# Reading a minibinder interface on a bacterial DUF1064 protein

A tryptophan on one helix was the most distinctive residue of this site on a bacterial DUF1064 domain-containing protein. Beside that helix lay strands bearing aromatic side chains and loops rich in acidic ones. All structures and binding effects here were model predictions, and experiments might show something different.

Target sequence: MNGKIYDSKFEAQVAADLEVEKKLGQIKDYDTQYRIEGWVYDENGNKAFPYRHKVDFRIHNLDGSFTLREAKGVETDDYNWRRKILENVWLPAHPDYTYEVVFQKRNKRSFKTSRQ

Starting binder, 65 residues in three helices: SSILEMLKAIIKWLKRMAEKGNGKYTKAYEKLAKLLKEKGEKISSEDGDEILDEVIEILKEALKQ

The predicted pose of the binder on its target:
Amino acid sequence: MNGKIYDSKFEAQVAADLEVEKKLGQIKDYDTQYRIEGWVYDENGNKAFPYRHKVDFRIHNLDGSFTLREAKGVETDDYNWRRKILENVWLPAHPDYTYEVVFQKRNKRSFKTSRQ
Amino acid sequence: SSILEMLKAIIKWLKRMAEKGNGKYTKAYEKLAKLLKEKGEKISSEDGDEILDEVIEILKEALKQ
């Protein structure tokens, strides 16, 4: 492990890939367990309702943009609803961010736990 | 945190907006109020999706105006 705590073995495998990418200079850095905390705003510019979502990773790209990455083995209803707000409301308001979900059943590579 | 906490915050917002007379907020408010009263913690995935789709559509339409 790279000294960080992960919620699942699959999440740890995705983090191991990110460590390699960082060491190869393909990304600048990454955060784990990145918390989006804020508000959705209505048409009058007033706070409508709070929005909170913990994303498994925030990748710092070389060009200064960010990629939010989820390492999902199973989609829960709570996650799917939060993703819907993220994709349709939050991301349009944050153009420096993109969003990517990696599903365990779609990941054909074997990952080792992080070295550390 | 649960979708229920989010839906409770959404209904308060929808109520405030509906009090201004906009029919789409009124319709969304009444739908969510009925759902929360009838199901509460037993809200299904499909129920939650439907409400969020309606809220998102309202927000997208507001951004176009």

Binder helix 1 ran from target W81 across F49 to D42, helix 2 reached target E43, and helix 3 lay along target W81, K84, I85 and N88. Each design added substitutions to the best binder so far, the incumbent, and was compared with it.

## Design 1: M6F/L52I

M6F/L52I left predicted binding about unchanged. Binder M6 had only grazed the target, whereas F6 rested against target F49, Y51 and R82, and I52 kept leucine's contacts with target W81, K84 and I85. Binder W13 lost its hydrogen bond to target D42, possibly offsetting the added packing. The starting binder remained the incumbent.

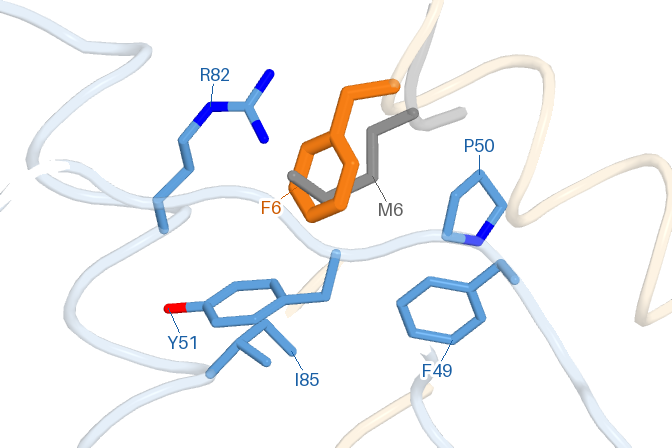
M6F near target F49, Y51 and R82, with the old side chain gray, the new one orange and target residues blue. Throughout, dashed lines are the polar contacts of just the one model drawn; a bond that most other predictions lack is treated as absent in the text.

## Design 2: I10L/I56M/K60L

I10L/I56M/K60L brought a large predicted loss, and no reliable pose emerged. Binder I10 had packed against target F49, I56 against target K84 and N88, and K60 had hydrogen-bonded to that asparagine. Leucine cannot supply that side-chain bond, though the reshaped hydrophobic contacts may have mattered as much.

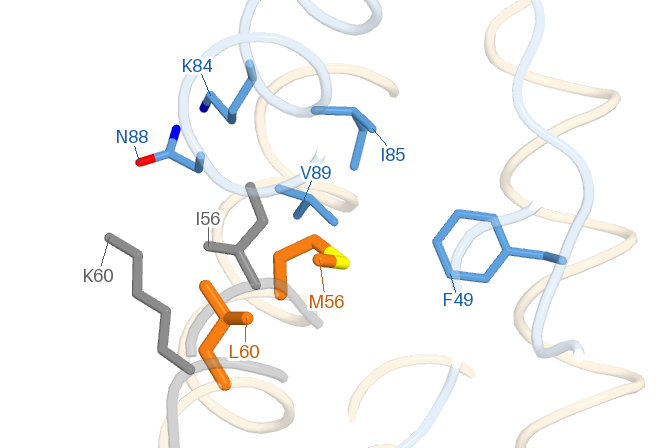
I56M/K60L laid onto the earlier pose, near target K84, I85 and N88.

## Design 3: S45N/D49E/L63R

S45N/D49E/L63R was predicted to bind more tightly and became the incumbent. Binder N45 kept serine's contact with target D77 and added a hydrogen bond to D78. The longer E49 preserved the salt bridge to target K84 and packed on W81, where aspartate had hydrogen-bonded. Binder L63 had lacked a steady partner, but R63 reached target P92 and hydrogen-bonded to the N88 backbone. Longer polar side chains plausibly extended the interface at both ends of helix 3, although their individual shares were unresolved.

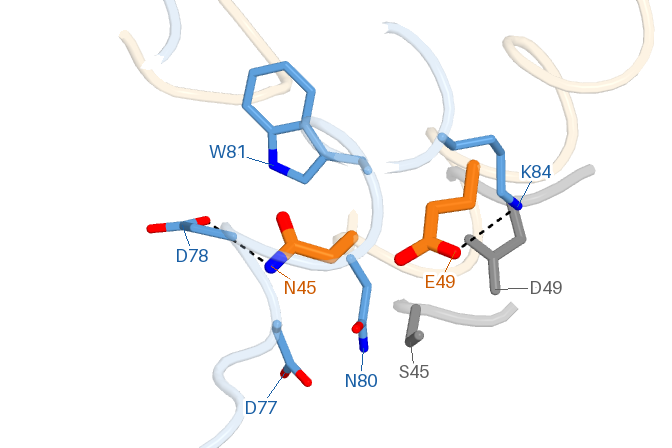
D49E and S45N beside target D77, D78, W81 and K84.

## Design 4: K24H/Y25K

K24H/Y25K was a much poorer predicted binder. Binder K24 had formed a salt bridge with target E43, and Y25 had both packed on it and hydrogen-bonded to it. H24 made no lasting contact, while K25 took over the salt bridge. Binder M6 also left target F49 and W81, so relocating the charge apparently did not preserve the wider fit.

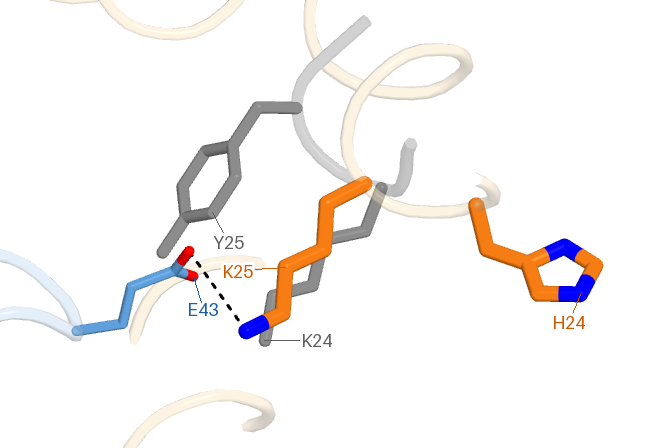
Y25K and K24H at target E43, with the old binder laid onto the new pose.

## Design 5: I3Y/W13Y

I3Y/W13Y was predicted to be very harmful. Binder Y3 retained isoleucine's contact with target W81 and also reached D77 and D78. Y13 still hydrogen-bonded to target D42 and touched A48, but lost tryptophan's packing on F49, as did binder M6. The smaller ring may have left that aromatic surface poorly covered.

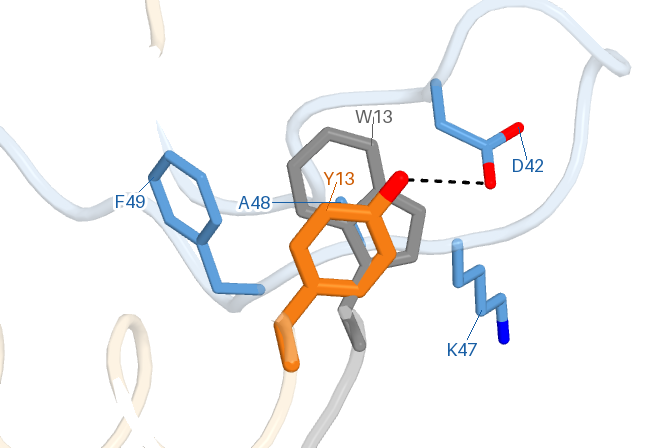
W13Y beside target D42, A48 and F49.

## Design 6: S2N/K24R/D53F

With S2N/K24R/D53F, the binder was predicted to bind more weakly. Binder N2, like serine, only brushed the target. R24 failed to keep lysine's salt bridge to target E43, and F53 gave up aspartate's bridge to target K84. Binder E49 lost its K84 bridge too, which suggested that missing charge pairs contributed.

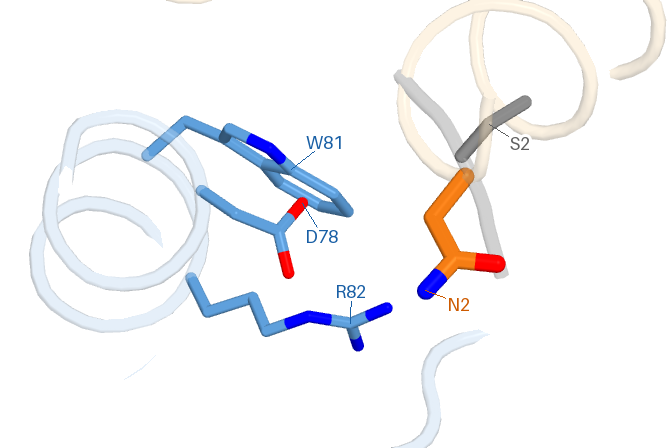
S2N near target D78, W81 and R82.

## Design 7: I3D/R16Y/I56L

I3D/R16Y/I56L gave a predicted loss. Binder D3 traded hydrophobic contact with target W81 for a salt bridge to R82, but sat close to the like-charged D78. Y16 lost arginine's hydrogen bond to the target K47 backbone, while L56 kept the packing on target K84 and N88. The contacts pointed more toward helix 1 as the cause.

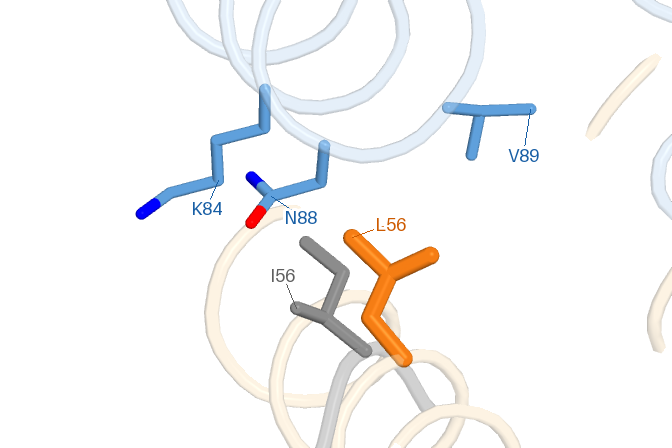
I56L against target K84, N88 and V89.

## Design 8: I10E/E49N

I10E/E49N was predicted to bind far more weakly and could not be placed with confidence. Binder I10 had lain against target F49, where a carboxylate would probably be costly to shield from water. Binder N49 also lacked the charge that had paired glutamate with target K84.

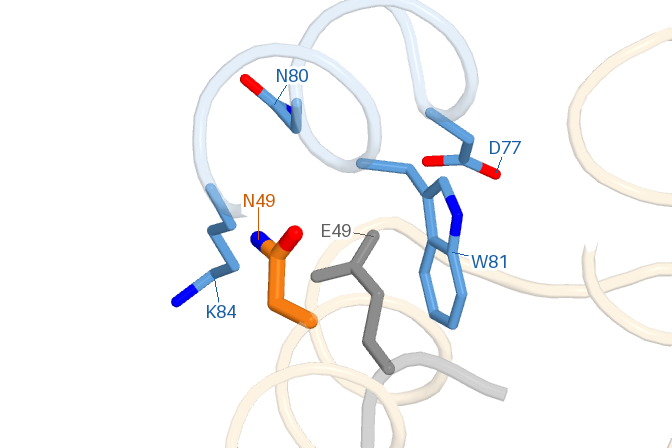
E49N near target N80, W81 and K84.

## Design 9: S1Y/I3V/M6Y

S1Y/I3V/M6Y made a poorer predicted binder. Binder Y1 exchanged a backbone hydrogen bond to target R82 for packing on P50 and R52, and V3 stayed on target W81. Y6 reached target Y51 and the R52 backbone and kept W81, but gave up methionine's contacts with F49 and I85. The new contacts perhaps failed to replace that hydrophobic fit.

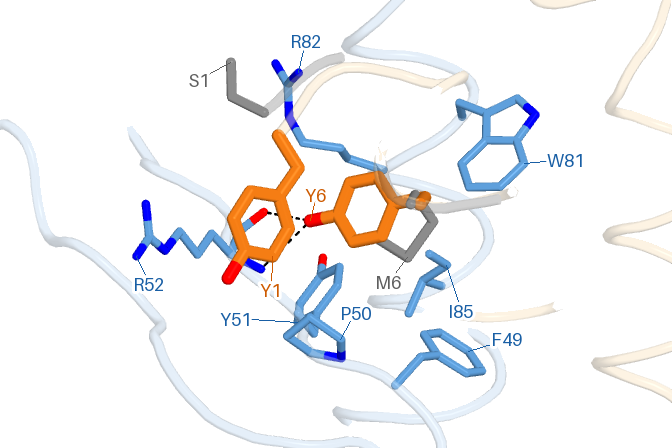
M6Y and S1Y among target F49, P50, Y51, R52, W81 and I85.

## Design 10: K20A/K24M/L52K

A large predicted loss followed K20A/K24M/L52K, with no dependable pose. Binder K20 had hardly touched target N44, but K24 had paired with target E43. Replacing binder L52 with lysine put a positive charge where leucine had met target W81 and I85, close to target K84, a likely mismatch.

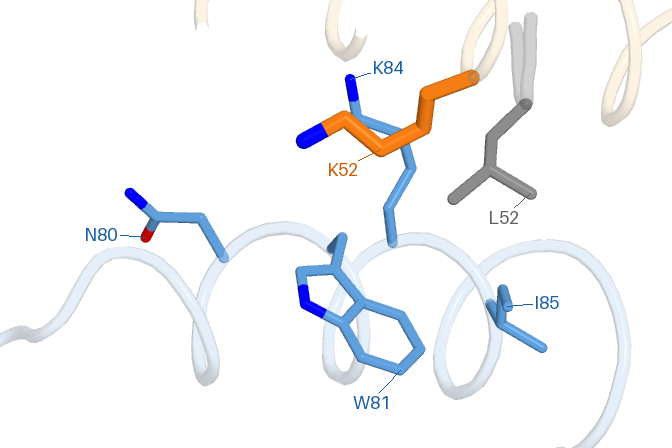
L52K laid onto the earlier pose, near target W81, K84 and I85.

## Design 11: N22D/E49S

N22D/E49S was predicted to be harmless, but did not displace the incumbent. Binder N22 had made no steady contact, and D22 sat near the like-charged target E43 without evident cost. S49 replaced glutamate's W81 packing and K84 salt bridge with a hydrogen bond to target K84. Position 49 therefore seemed not to require a charge, making I10E the likelier problem in design 8.

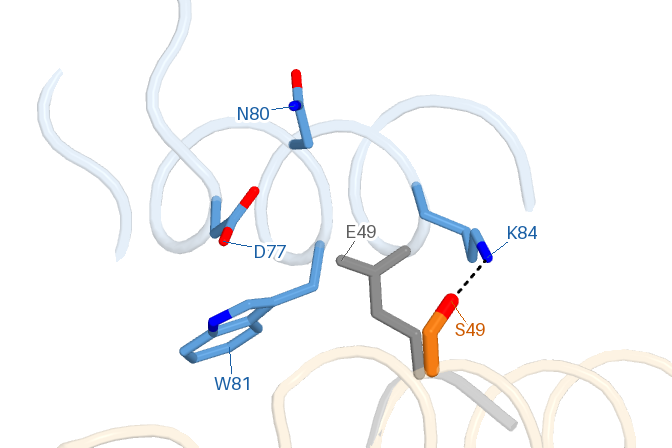
E49S near target N80, W81 and K84.

## Design 12: W13L/A62N

W13L/A62N was a far poorer predicted binder, lacking any convincing pose. Binder W13 had spanned target D42, A48 and F49, and leucine offers neither its broad ring nor its hydrogen-bond donor. That echoed design 5, although asparagine could also have crowded the spot where binder A62 met target E43.

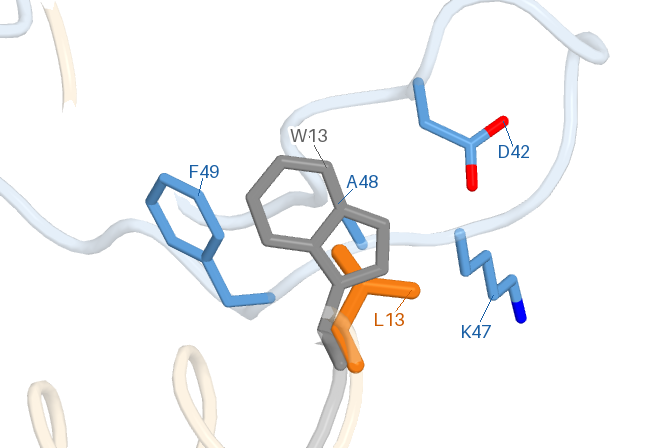
W13L laid onto the earlier pose, beside target D42, A48 and F49.

## Design 13: S2D/K24E/R63F

S2D/K24E/R63F was predicted to be strongly harmful, and its placement was uncertain. Binder S2 had been marginal, but K24E reversed the charge facing target E43, and R63F removed the side chain that had bonded to the target N88 backbone. Repulsion and the lost bond were both plausible causes.

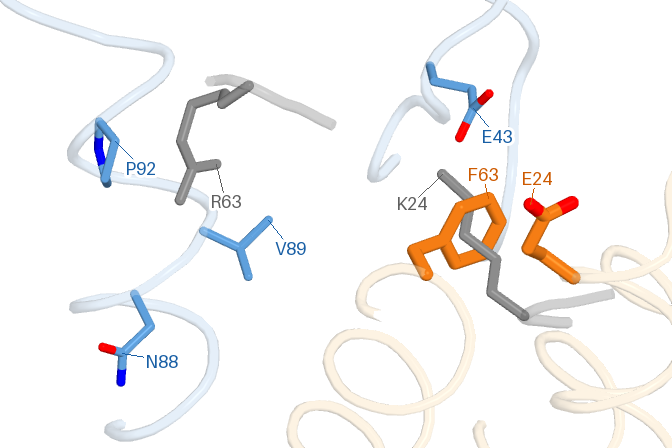
R63F and K24E laid onto the earlier pose, near target N88, P92 and E43.

## Design 14: I3R/L52I

I3R/L52I produced a predicted gain and became the incumbent. Binder R3 kept the contact with target W81 and added D77; arginine's long chain can lie on a ring while its charge suits an acidic neighborhood. I52 added target K84 to leucine's W81 and I85 contacts. Binder L4 and L7 also settled onto W81, and this fuller enclosure may have outweighed the lost salt bridge from binder E49 to target K84. L52I had appeared in the neutral design 1, but neither substitution was tested alone.

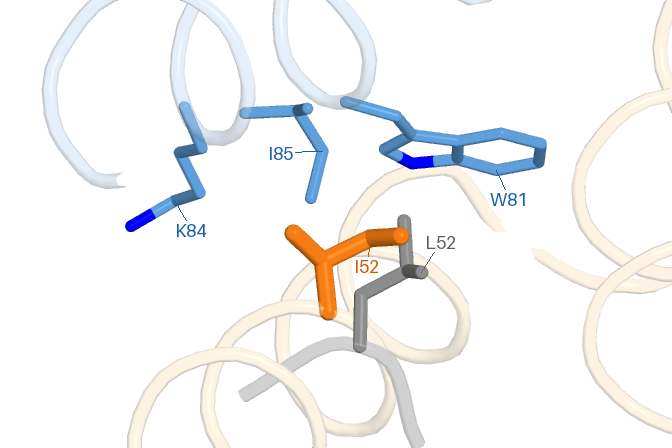
L52I against target W81, K84 and I85.

## Design 15: S2A/I10T/N45Q

S2A/I10T/N45Q was predicted to bind much more weakly. Binder position 2 stayed peripheral, while T10 barely reached target F49, on which isoleucine had packed. Q45 touched target N80 but lost asparagine's hydrogen bond to the D77 backbone. Thinner coverage of F49 was a plausible cause, as every design that replaced I10 had fared badly.

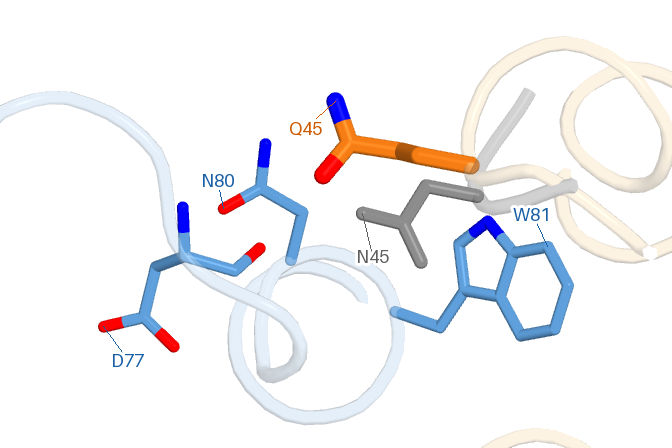
N45Q near target D77, N80 and W81.

## Design 16: M6W/N22K/K42R

M6W/N22K/K42R made no clear difference to predicted binding, so the incumbent stood. Binder W6 kept methionine's contacts and added packing and a hydrogen bond at target P50. K22 formed a salt bridge with target E43, which asparagine had only skimmed, and binder position 42 stayed uninvolved. Binder L4 and I43 slipped off target W81, perhaps cancelling these additions.

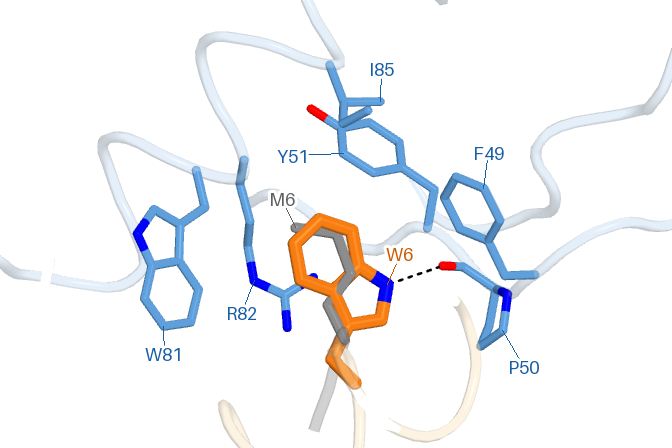
M6W among target F49, P50, Y51, W81, R82 and I85.

## Design 17: L7E/Y25F

L7E/Y25F led to a large predicted loss. Binder E7 still touched target W81, but brought a charge to leucine's hydrophobic spot, and binder L4 and I43 left that ring. F25 packed on target E43 without tyrosine's hydrogen bond, although binder Y29 supplied a new one. Either substitution could have been responsible.

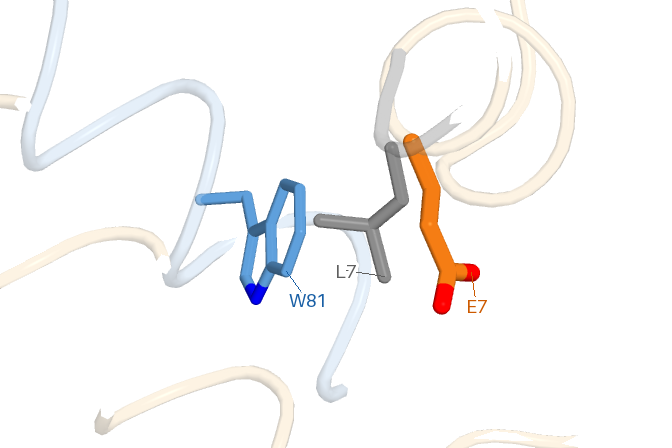
L7E beside target W81.

## What this target wants from a binder

The best predicted binder was design 14, which carried I3R/S45N/D49E/L52I/L63R relative to the start and had a confidently modelled interface.

Final sequence: SSRLEMLKAIIKWLKRMAEKGNGKYTKAYEKLAKLLKEKGEKISNEDGEEIIDEVIEILKEARKQ

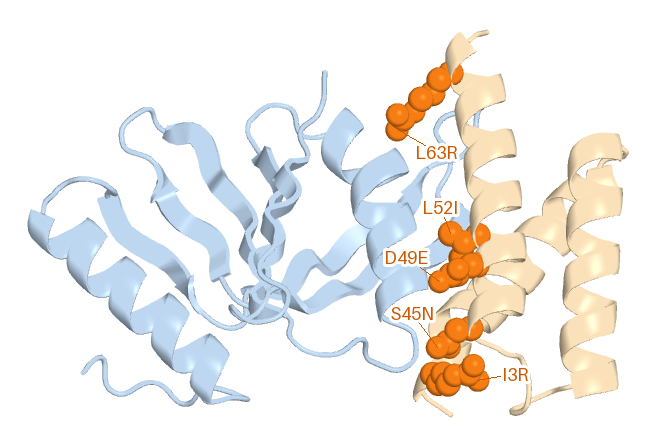
The final complex, with the target pale blue, the binder pale orange and side chains that differ from the start as orange spheres.

Because substitutions came in groups, these preferences remained inferences. The predictions favored enclosing target W81 and neighboring I85 with nonpolar binder side chains (L4, M6, L7, I43, I52 and I56), with R3 reaching toward the acidic target loop. They also favored covering target F49 with binder I10, W13 and V55. Phenylalanine or tryptophan at binder position 6 was tolerated without clear benefit.

Around that core, the predictions favored complementary polar groups: binder K24 and Y25 at target E43, R16 at the target K47 and A48 backbone, N45 by target D77, and D53 opposite target K84. Binder positions 22 and 49 looked more forgiving, and R63 was retained without a steady contact in the final model.

The changes to avoid, by these predictions, were charges at binder positions 7, 10 or 52, an acid at position 3 or 24, smaller side chains at 10 or 13, and loss of the K24/Y25 pairing with target E43.